Student: The target is the (S)-ureidoglycine aminohydrolase cupin domain-containing protein from Pseudonocardia.

Target sequence: MSQLLGNAFSAELDWKPKTPTLRTGARYLDSLTADTAVDVWGAEVGEYEGVTADEIFVVLEGKAEVTFHRTGETIVIGPGDIVRLFAGDTDTWRTIETIRKVSFYVPPVESGS

Starting nanobody: EVQLVESGGGQVETGGSLRLSCQASGSISSLNMVAWFRQRPGKEREFVATIAGKTGVTTYGSSVKGRFTISRDNAKSTVYLQMNSLKPEDTAVYYCYAKRFADDSWGQGTQVTVSS

Structure prediction before any mutation:
């Protein structure tokens, strides 16, 4: 098993419809456990809602506005921005320029057993 | 694609209890998480509870913490939501949701109605 997982800028994404008018795409680089993985992800221009997992991502290309429904906060993200997402949250993405990001799925935050 | 089938919904009086079940077509431990969401009349879907597929770690929405318990039976590929001390505000369609990284699946939903 190679220690080089891939290249986040050049990875070919498997694009699939997310809405009738836009696609999102992904390429898994490594699925270490059920709770952890690394992928490259992308989203075309347009607006959609999603459900989040425990994740940290780094934006490589593009621009989007992301509204987190729990707090109502809207952020604008672009290359170099690092964002933490929490399992069970929902958000609205308004992608302005096609997004490419590296996603690190991380262990959940414990709430007690 | 993981298929999810909910069951256990119905009508119950305030203060009562109900247990929902969500049977998955594959192994629970191979998923990031299985979650329950609900959609109350006129509202957006909202988070209720999650259970991590591998570790079994749970998290809860603030409105249900202390009253609802998410659990699993890996041998039956089933996730449960035990709902206690039910209130009329808990009336909603409850959805099972599963996520494996960028891939996700929703169940069909099951109605829970809490009468006063």
């Amino acid at each position: 098993m190679s220690q080089l997982l891939g290249n986040a800028f050049s990875a070919e994404l498997d694009w699939k419809p997310k809405t009738p008018t836009l696609r999102t795409g992904a390429r898994y680089l490594d699925s270490l456990t059920a709770d952890t993985a690394v992928d490259v992800w992308g989203a075309e221009v347009g607006e959609y809602e999603g459900v989040t997992a425990d994740e940290i991502f780094v934006v490589l290309e593009g621009k989007a506005e992301v509204t987190f429904h729990r707090t109502g906060e809207t952020i604008v993200i672009g290359p170099g921005d690092i964002v933490r997402l929490f399992a069970g949250d929902t958000d609205t993405w308004r992608t302005i320029e096609t997004i490419r990001k590296v996603s690190f799925y991380v262990p959940p935050v414990e709430s007690g057993s | 694609e993981v298929q999810l089938v909910e069951s256990g919904g119905g009508q119950v009086e305030t203060g009562g209890s109900l247990r929902l079940s969500c049977q998955a077509s594959g192994s629970i431990s191979s998923l990031n998480m299985v979650a329950w969401f609900r959609q109350r009349p006129g509202k957006e879907r909202e988070f209720v509870a999650t259970i991590a597929g591998k570790t079994g770690v749970t998290t809860y929405g603030s409105s249900v913490k202390g009253r609802f318990t998410i659990s699993r039976d890996n041998a039956k590929s089933t996730v449960y939501l035990q709902m206690n001390s039910l209130k009329p505000e808990d009336t909603a369609v409850y959805y099972c949701y599963a996520k494996r990284f960028a891939d996700d699946s929703w169940g069909q939903g099951t109605q829970v109605t809490v009468s006063s």

Tutor: Every structure and outcome here is a computational prediction, and none comes from a binding experiment.

Student: Numbering sequentially along each chain, the first trial is p.Met33Phe in CDR1. The methionine only grazes target Val51, Thr52, Ala87 and Gly88. What happens with a ring there?

Tutor: Predicted affinity is higher, and this becomes the best design so far. Phe33 packs against target Val51, Thr52, Ala53 and Ala87. A flat, rigid ring probably covers these small side chains better than a flexible methionine does.

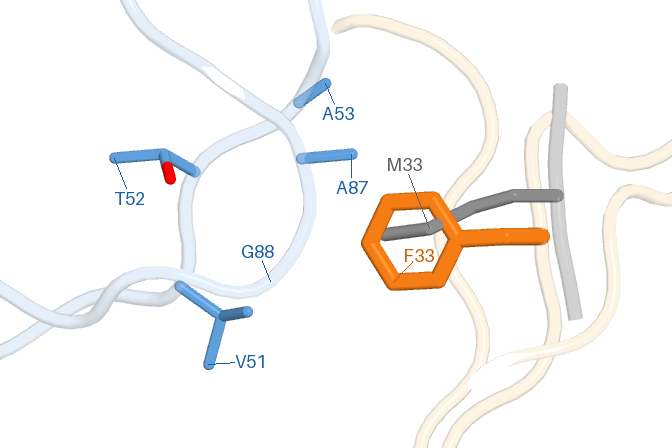
The p.Met33Phe substitution beside target Val51, Thr52, Ala53, Ala87 and Gly88, with the old side chain gray, the new one orange and target residues blue. Dashes in these pictures mark polar contacts in a single prediction; the text goes by what most predictions agree on, which may be fewer bonds.

Student: What about p.Phe33Trp, enlarging the ring that now lies on that patch?

Tutor: Computed binding goes down sharply, and no reliable pose emerges. The indole may be too large for the space, so phenylalanine stays.

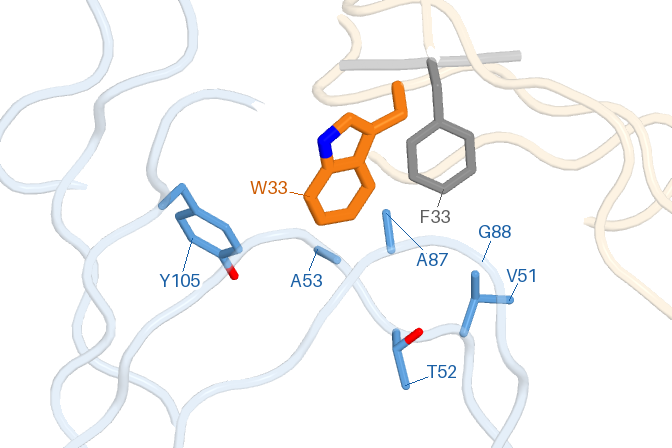
The p.Phe33Trp substitution with target Val51, Thr52, Ala53, Ala87, Gly88 and Tyr105.

Student: In CDR3, Asp104 forms a salt bridge with target Lys18. How does p.Asp104Tyr fare?

Tutor: It is predicted to be harmless, but brings no gain and is not kept. Tyr104 hydrogen-bonds to Lys18 and rests against it, which may make up for the lost charge pair.

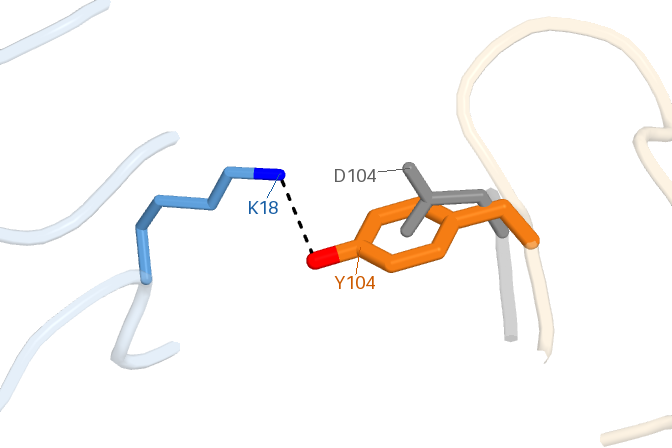
The p.Asp104Tyr substitution beside target Lys18.

Student: Its neighbor Asp103 hydrogen-bonds to target Tyr28. What does p.Asp103Phe do?

Tutor: The variant is expected to be a weaker binder. Phe103 packs against Tyr28 but cannot accept a hydrogen bond as the carboxylate does, and ring contact seems a poor exchange. Asp103 remains.

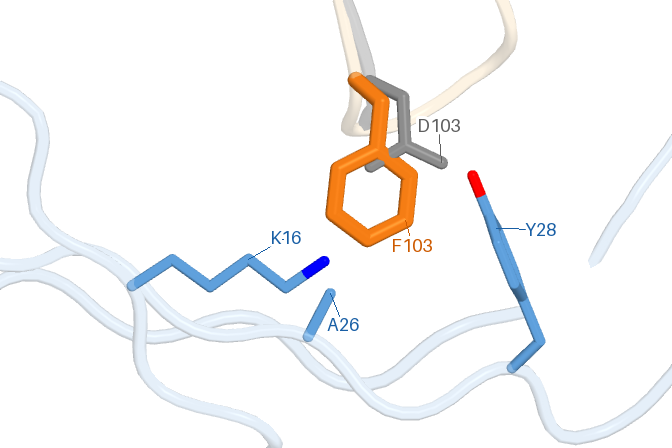
The p.Asp103Phe substitution with target Lys16, Ala26 and Tyr28.

Student: Also in CDR3, Phe101 sits against target Tyr28, Asp35, Thr36, Ala37 and Tyr105. And p.Phe101Trp?

Tutor: Predicted affinity is lower, so it is dropped. Trp101 keeps those partners and adds target Ala34, while CDR2 picks up contacts with target Pro108 and Ser111. The contacts don't explain the decline, though the bulkier ring may fit less comfortably.

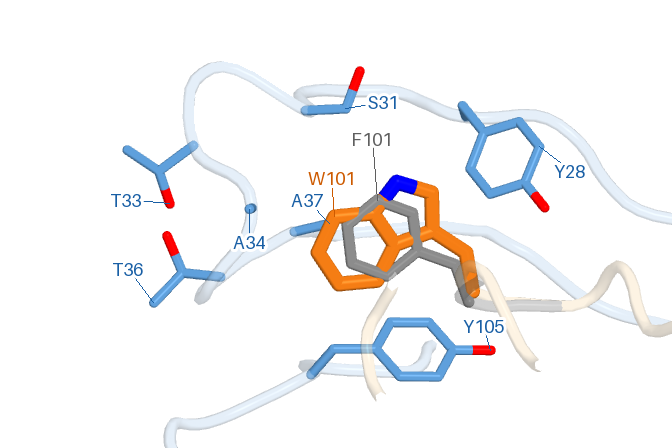
The p.Phe101Trp substitution among target Tyr28, Ser31, Thr33, Ala34, Thr36, Ala37 and Tyr105.

Student: Lys99 in CDR3 hydrogen-bonds to the backbone of target Val51 and lies against Thr52 and Ala53. What comes of p.Lys99Arg?

Tutor: Computed binding goes up by a large margin, making this the best design so far. Arg99 keeps the Val51 bond and the Ala53 contact, and binder Val57 gains contact with target Ser111. Such modest changes hardly account for the size of the gain. Perhaps the flat guanidinium, with its extra donors, meets the backbone in a better geometry.

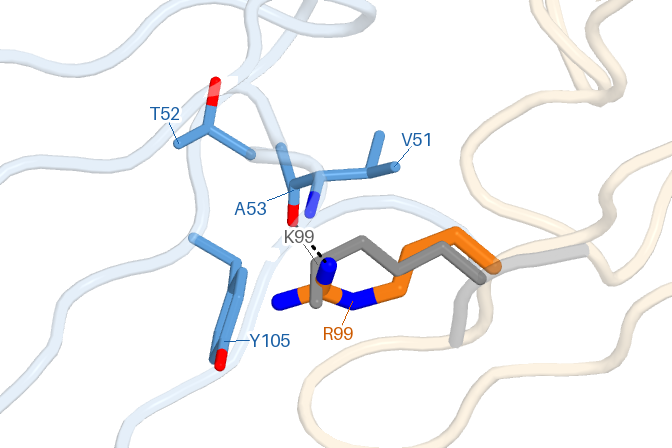
The p.Lys99Arg substitution with target Val51, Thr52, Ala53 and Tyr105.

Student: Ala102 in CDR3 just brushes target Ala26, Asp39 and Tyr105. Does p.Ala102Ser make a difference?

Tutor: Predicted affinity is about the same, and alanine stays. Ser102 makes backbone hydrogen bonds with target Tyr28 and Tyr105, plus a side-chain bond to Tyr28. Polar groups give up water to form such bonds, which may cancel the benefit.

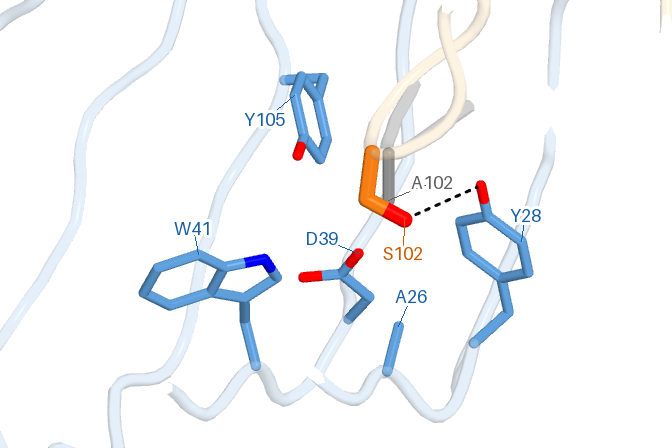
The p.Ala102Ser substitution with target Ala26, Tyr28, Asp39, Trp41 and Tyr105.

Student: In CDR2, Thr50 makes only faint contact with target Ala87 and Gly88. What follows from p.Thr50Gly?

Tutor: That is predicted to be harmful and is discarded. Gly50 has no lasting contact with the target. Binder Phe33 also loses target Gly88, and binder Val57 loses Ser111. The threonine may support its neighbors, and glycine may loosen the strand.

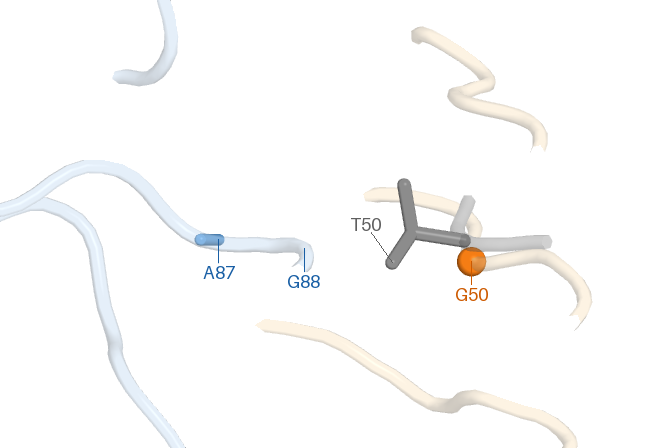
The p.Thr50Gly substitution near target Ala87 and Gly88.

Student: Ser29 in CDR1 is only just within reach of target Ala34. How about p.Ser29Leu?

Tutor: Computed binding holds roughly level, so serine is retained. Leu29 likewise only skims Ala34. A hydrophobic side chain probably earns little where there is no surface to bury it against.

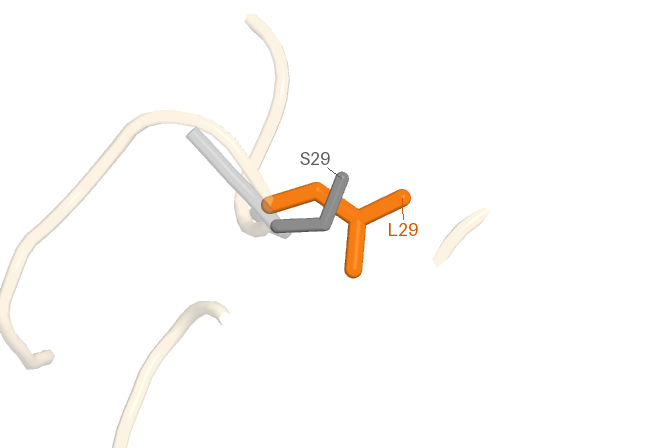
The p.Ser29Leu substitution, with no target residue near enough to be drawn.

Student: Consider p.Val57Ile/p.Phe101Leu. Val57 in CDR2 rests on target Glu110 and Ser111, and Phe101 on target Tyr28, Asp35, Thr36, Ala37 and Tyr105. How does the pair do?

Tutor: It is expected to be a stronger binder, and both substitutions enter the best design so far. Ile57 packs against target Pro108. Leu101 contacts target Tyr28, Ser31, Ala34, Ala37 and Tyr105, with a backbone hydrogen bond to Tyr105. Binder Asn32 now bonds to the backbone of target Ala34, and binder Arg100 to that of Ser31. The smaller leucine may let this target loop come closer, while isoleucine suits the nonpolar proline ring, but the credit cannot be divided between them.

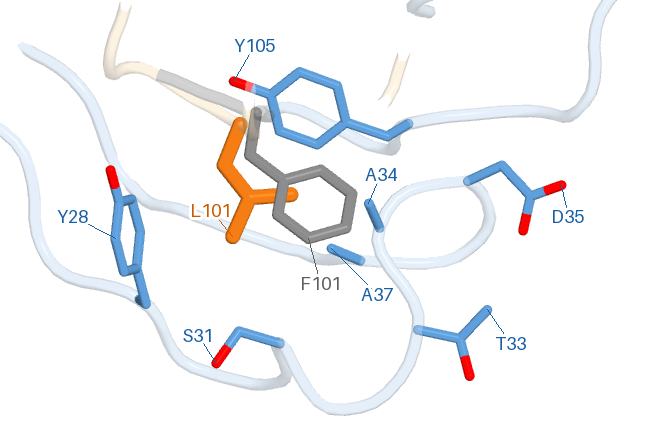
The p.Phe101Leu substitution among target Tyr28, Ser31, Thr33, Ala34, Asp35, Ala37 and Tyr105.

Student: Tyr97, at the base of CDR3, leans on target Val51. What if p.Tyr97Phe removes its hydroxyl?

Tutor: Predicted affinity is much lower, and tyrosine stays. Phe97 still contacts Val51, but the pose moves. Binder Asn32 loses its packing on target Ala34, Phe33 leaves target Ala87, and Arg100 loses its bond to target Ser31. The hydroxyl shows no bond to the target, so its role is unclear; it may help hold the binder's own shape.

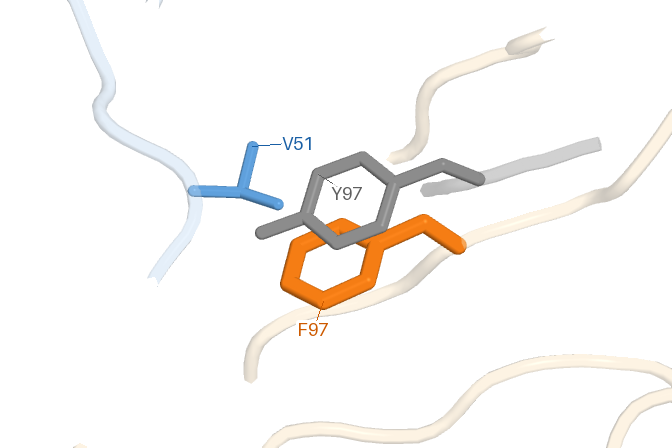
The p.Tyr97Phe substitution beside target Val51.

Student: In the binder's CDR2, Ala52 sits against target Pro108, while Asp104 now scarcely reaches target Lys18. What is the result of p.Ala52Tyr/p.Asp104Ile?

Tutor: The pair is predicted to be very harmful, giving no trustworthy pose, and is set aside. Crowding by Tyr52 is a plausible cause, since position 104 tolerated a change earlier, but this trial cannot separate the two.

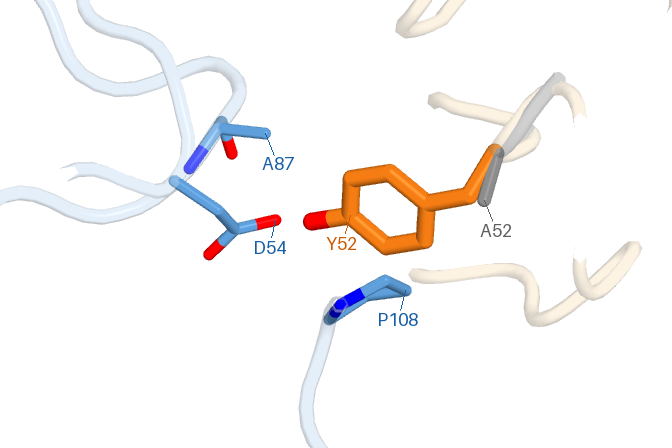
The p.Ala52Tyr substitution, with the variant overlaid on the earlier design's pose, near target Asp54, Ala87 and Pro108.

Student: Back at Thr50, with its light touch on target Ala87 and Gly88, what does p.Thr50Ile give?

Tutor: It is expected to bind about as well, and is not adopted. Ile50 packs against target Ala87 and binder Asp104 regains its salt bridge, but framework Phe37 loses target Gly88. Isoleucine branches as threonine does, so it may provide the support that glycine could not.

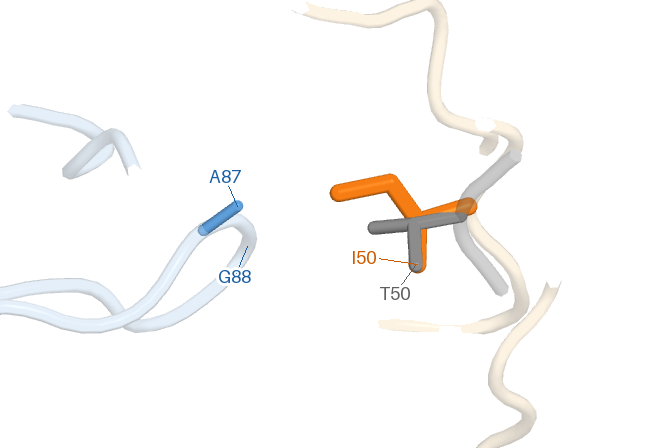
The p.Thr50Ile substitution near target Ala87 and Gly88.

Student: And p.Tyr97Trp, which changes the ring lying on target Val51?

Tutor: Computed binding goes down steeply, and the complex has no dependable pose. The larger indole probably cannot fit where tyrosine does, so it is rejected.

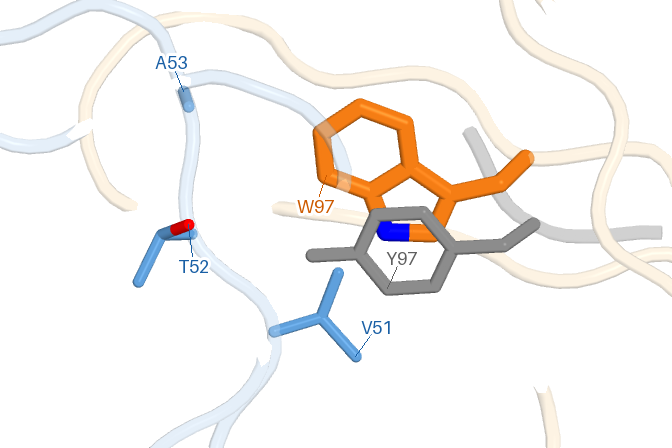
The p.Tyr97Trp substitution with target Val51, Thr52 and Ala53.

Student: What about p.Tyr97Gln, a flexible polar side chain at that same Val51 contact?

Tutor: This is expected to be a far weaker binder, and Tyr97 again remains. Gln97 hardly reaches Val51 and the binder repositions. Framework Phe47 moves onto target Val51 and Thr90, while binder Asn32 leaves target Ala34 for Ala53. Taken together, the variants at 97 suggest that both tyrosine's ring size and its hydroxyl matter.

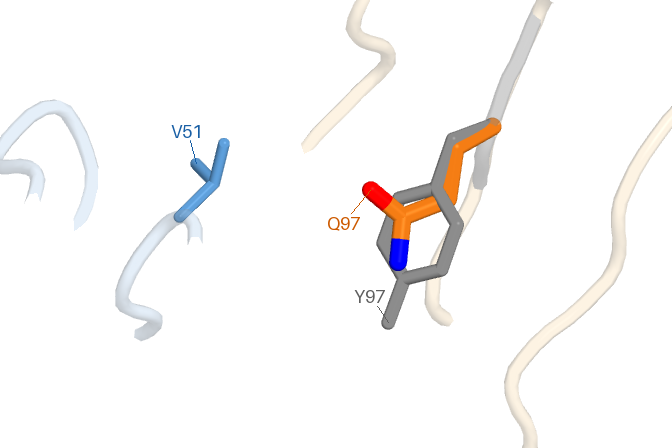
The p.Tyr97Gln substitution beside target Val51, with the old binder overlaid on the new pose.

Student: Binder Ala52 touches target Pro108. How does p.Ala52Leu do on its own?

Tutor: Predicted affinity is far lower, so alanine is kept. Leu52 contacts Pro108, but binder Ile57 no longer does. The larger side chain seems to displace its neighbor from the proline, which would also fit the result with tyrosine here.

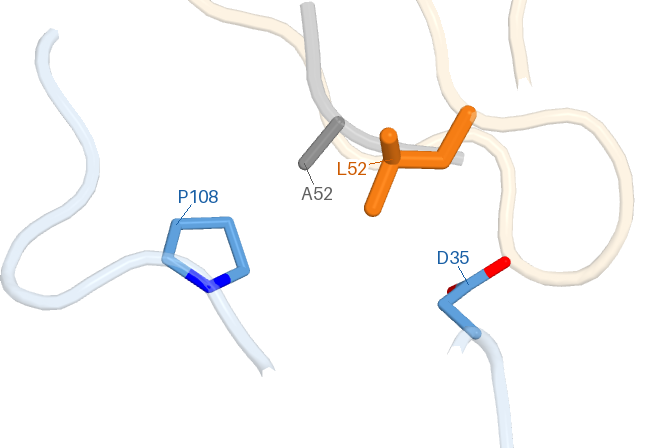
The p.Ala52Leu substitution with target Asp35 and Pro108.

Student: Phe33 covers target Val51, Thr52, Ala53, Ala87 and Gly88, and Ile57 rests on target Pro108. What happens with p.Phe33Tyr/p.Ile57Val?

Tutor: Computed binding goes down a long way, and neither is carried forward. Tyr33 hydrogen-bonds to the backbone of target Thr52 but keeps its packing only on Ala87. Val57 merely grazes target Val109, and binder Arg100 and Leu101 lose target Ser31. The hydroxyl may pull the ring off its patch, though the shorter residue at 57 could share the blame.

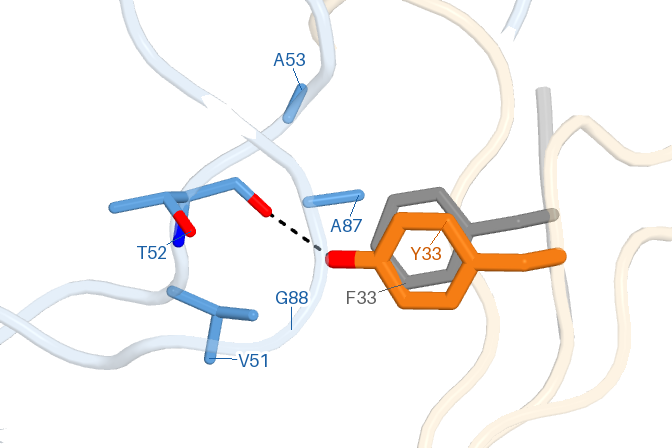
The p.Phe33Tyr substitution with target Val51, Thr52, Ala53, Ala87 and Gly88.

Student: Leu101 nestles among target Tyr28, Ser31, Ala34, Ala37 and Tyr105, with a backbone bond to Tyr105. What does p.Leu101Trp do in this setting?

Tutor: It is predicted to be harmful, so leucine stays. Trp101 keeps the backbone bond and trades Ser31 for target Asp35 and Thr36. Binder Asn32 and Arg100 lose their bonds to the backbone of that target loop. Tryptophan has now fallen short of both phenylalanine and leucine, suggesting it is too bulky here.

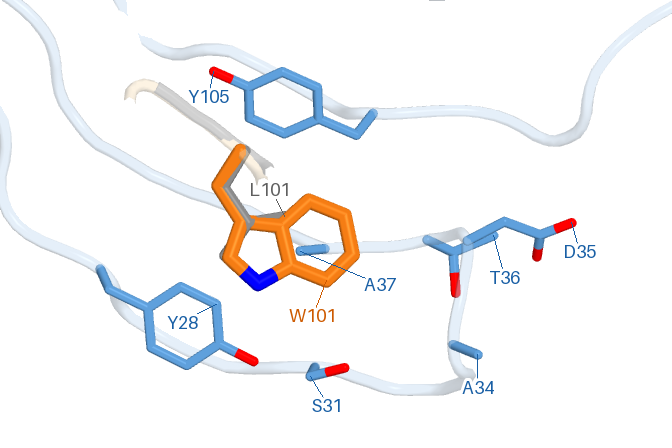
The p.Leu101Trp substitution among target Tyr28, Ser31, Ala34, Asp35, Thr36, Ala37 and Tyr105.

Student: In CDR2, Thr50 brushes target Ala87 and Gly88, and Thr59 brushes target Ser111. How does p.Thr50Met/p.Thr59Ile fare?

Tutor: Predicted affinity is lower, and both threonines remain. Met50 packs against target Ala87, while Ile59 makes only glancing contact with Val109 and Ser111. These contacts don't explain the drop, and either substitution could be responsible.

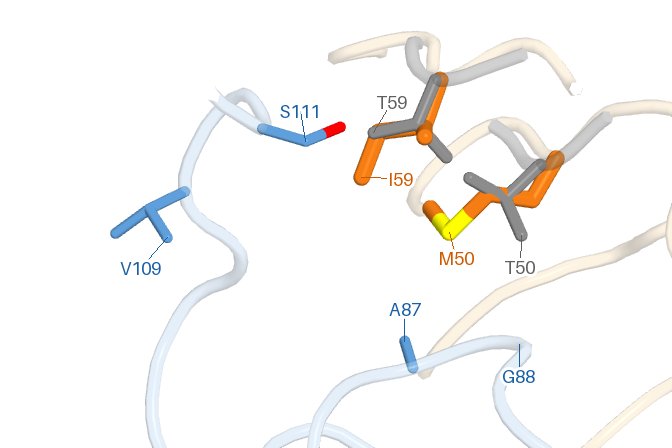
The p.Thr50Met/p.Thr59Ile substitutions with target Ala87, Gly88, Val109 and Ser111.

Student: Which design is best overall?

Tutor: The one carrying p.Met33Phe/p.Val57Ile/p.Lys99Arg/p.Phe101Leu. It is expected to be a much stronger binder than the starting nanobody, and its interface is predicted with confidence.

Final sequence: EVQLVESGGGQVETGGSLRLSCQASGSISSLNFVAWFRQRPGKEREFVATIAGKTGITTYGSSVKGRFTISRDNAKSTVYLQMNSLKPEDTAVYYCYARRLADDSWGQGTQVTVSS

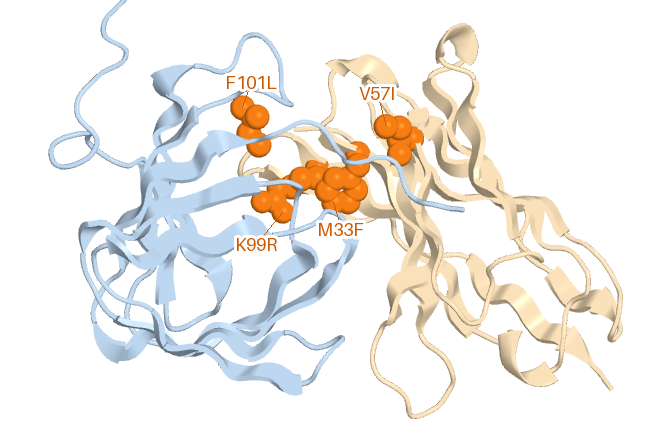
The whole final complex, with the target pale blue, the binder pale orange and the side chains that differ from the start as orange spheres.

Student: So what does this target want from a binder?

Tutor: The predictions favor close-fitting aromatic cover for the target's Val51 to Ala53 stretch and nearby Ala87 and Gly88. Binder Phe33 and Tyr97 supply it, alongside framework Phe37, Phe47 and Trp106, whose roles are untested. Arginine is preferred to lysine at 99, where it bonds to the backbone of target Val51.

Around target Tyr28 and Tyr105, they favor a medium-sized hydrophobic residue at binder position 101 and a hydrogen-bond acceptor such as Asp103, with room for binder Asn32 and Arg100 to reach the backbone of target Ala34 and Ser31. At target Pro108, they favor a small Ala52 beside Ile57, although the support for Ile57 and Leu101 comes from their arrival together.

They argue against tryptophan at binder positions 33, 97 and 101, phenylalanine or glutamine at 97, phenylalanine at 103, bulk at 52 and glycine at 50. Positions 29, 102 and 104 each accept a single substitution without gain. Across the interface, predicted binding seems to depend more on side chains that fit and preserve their neighbors' contacts than on added size or extra hydrogen bonds.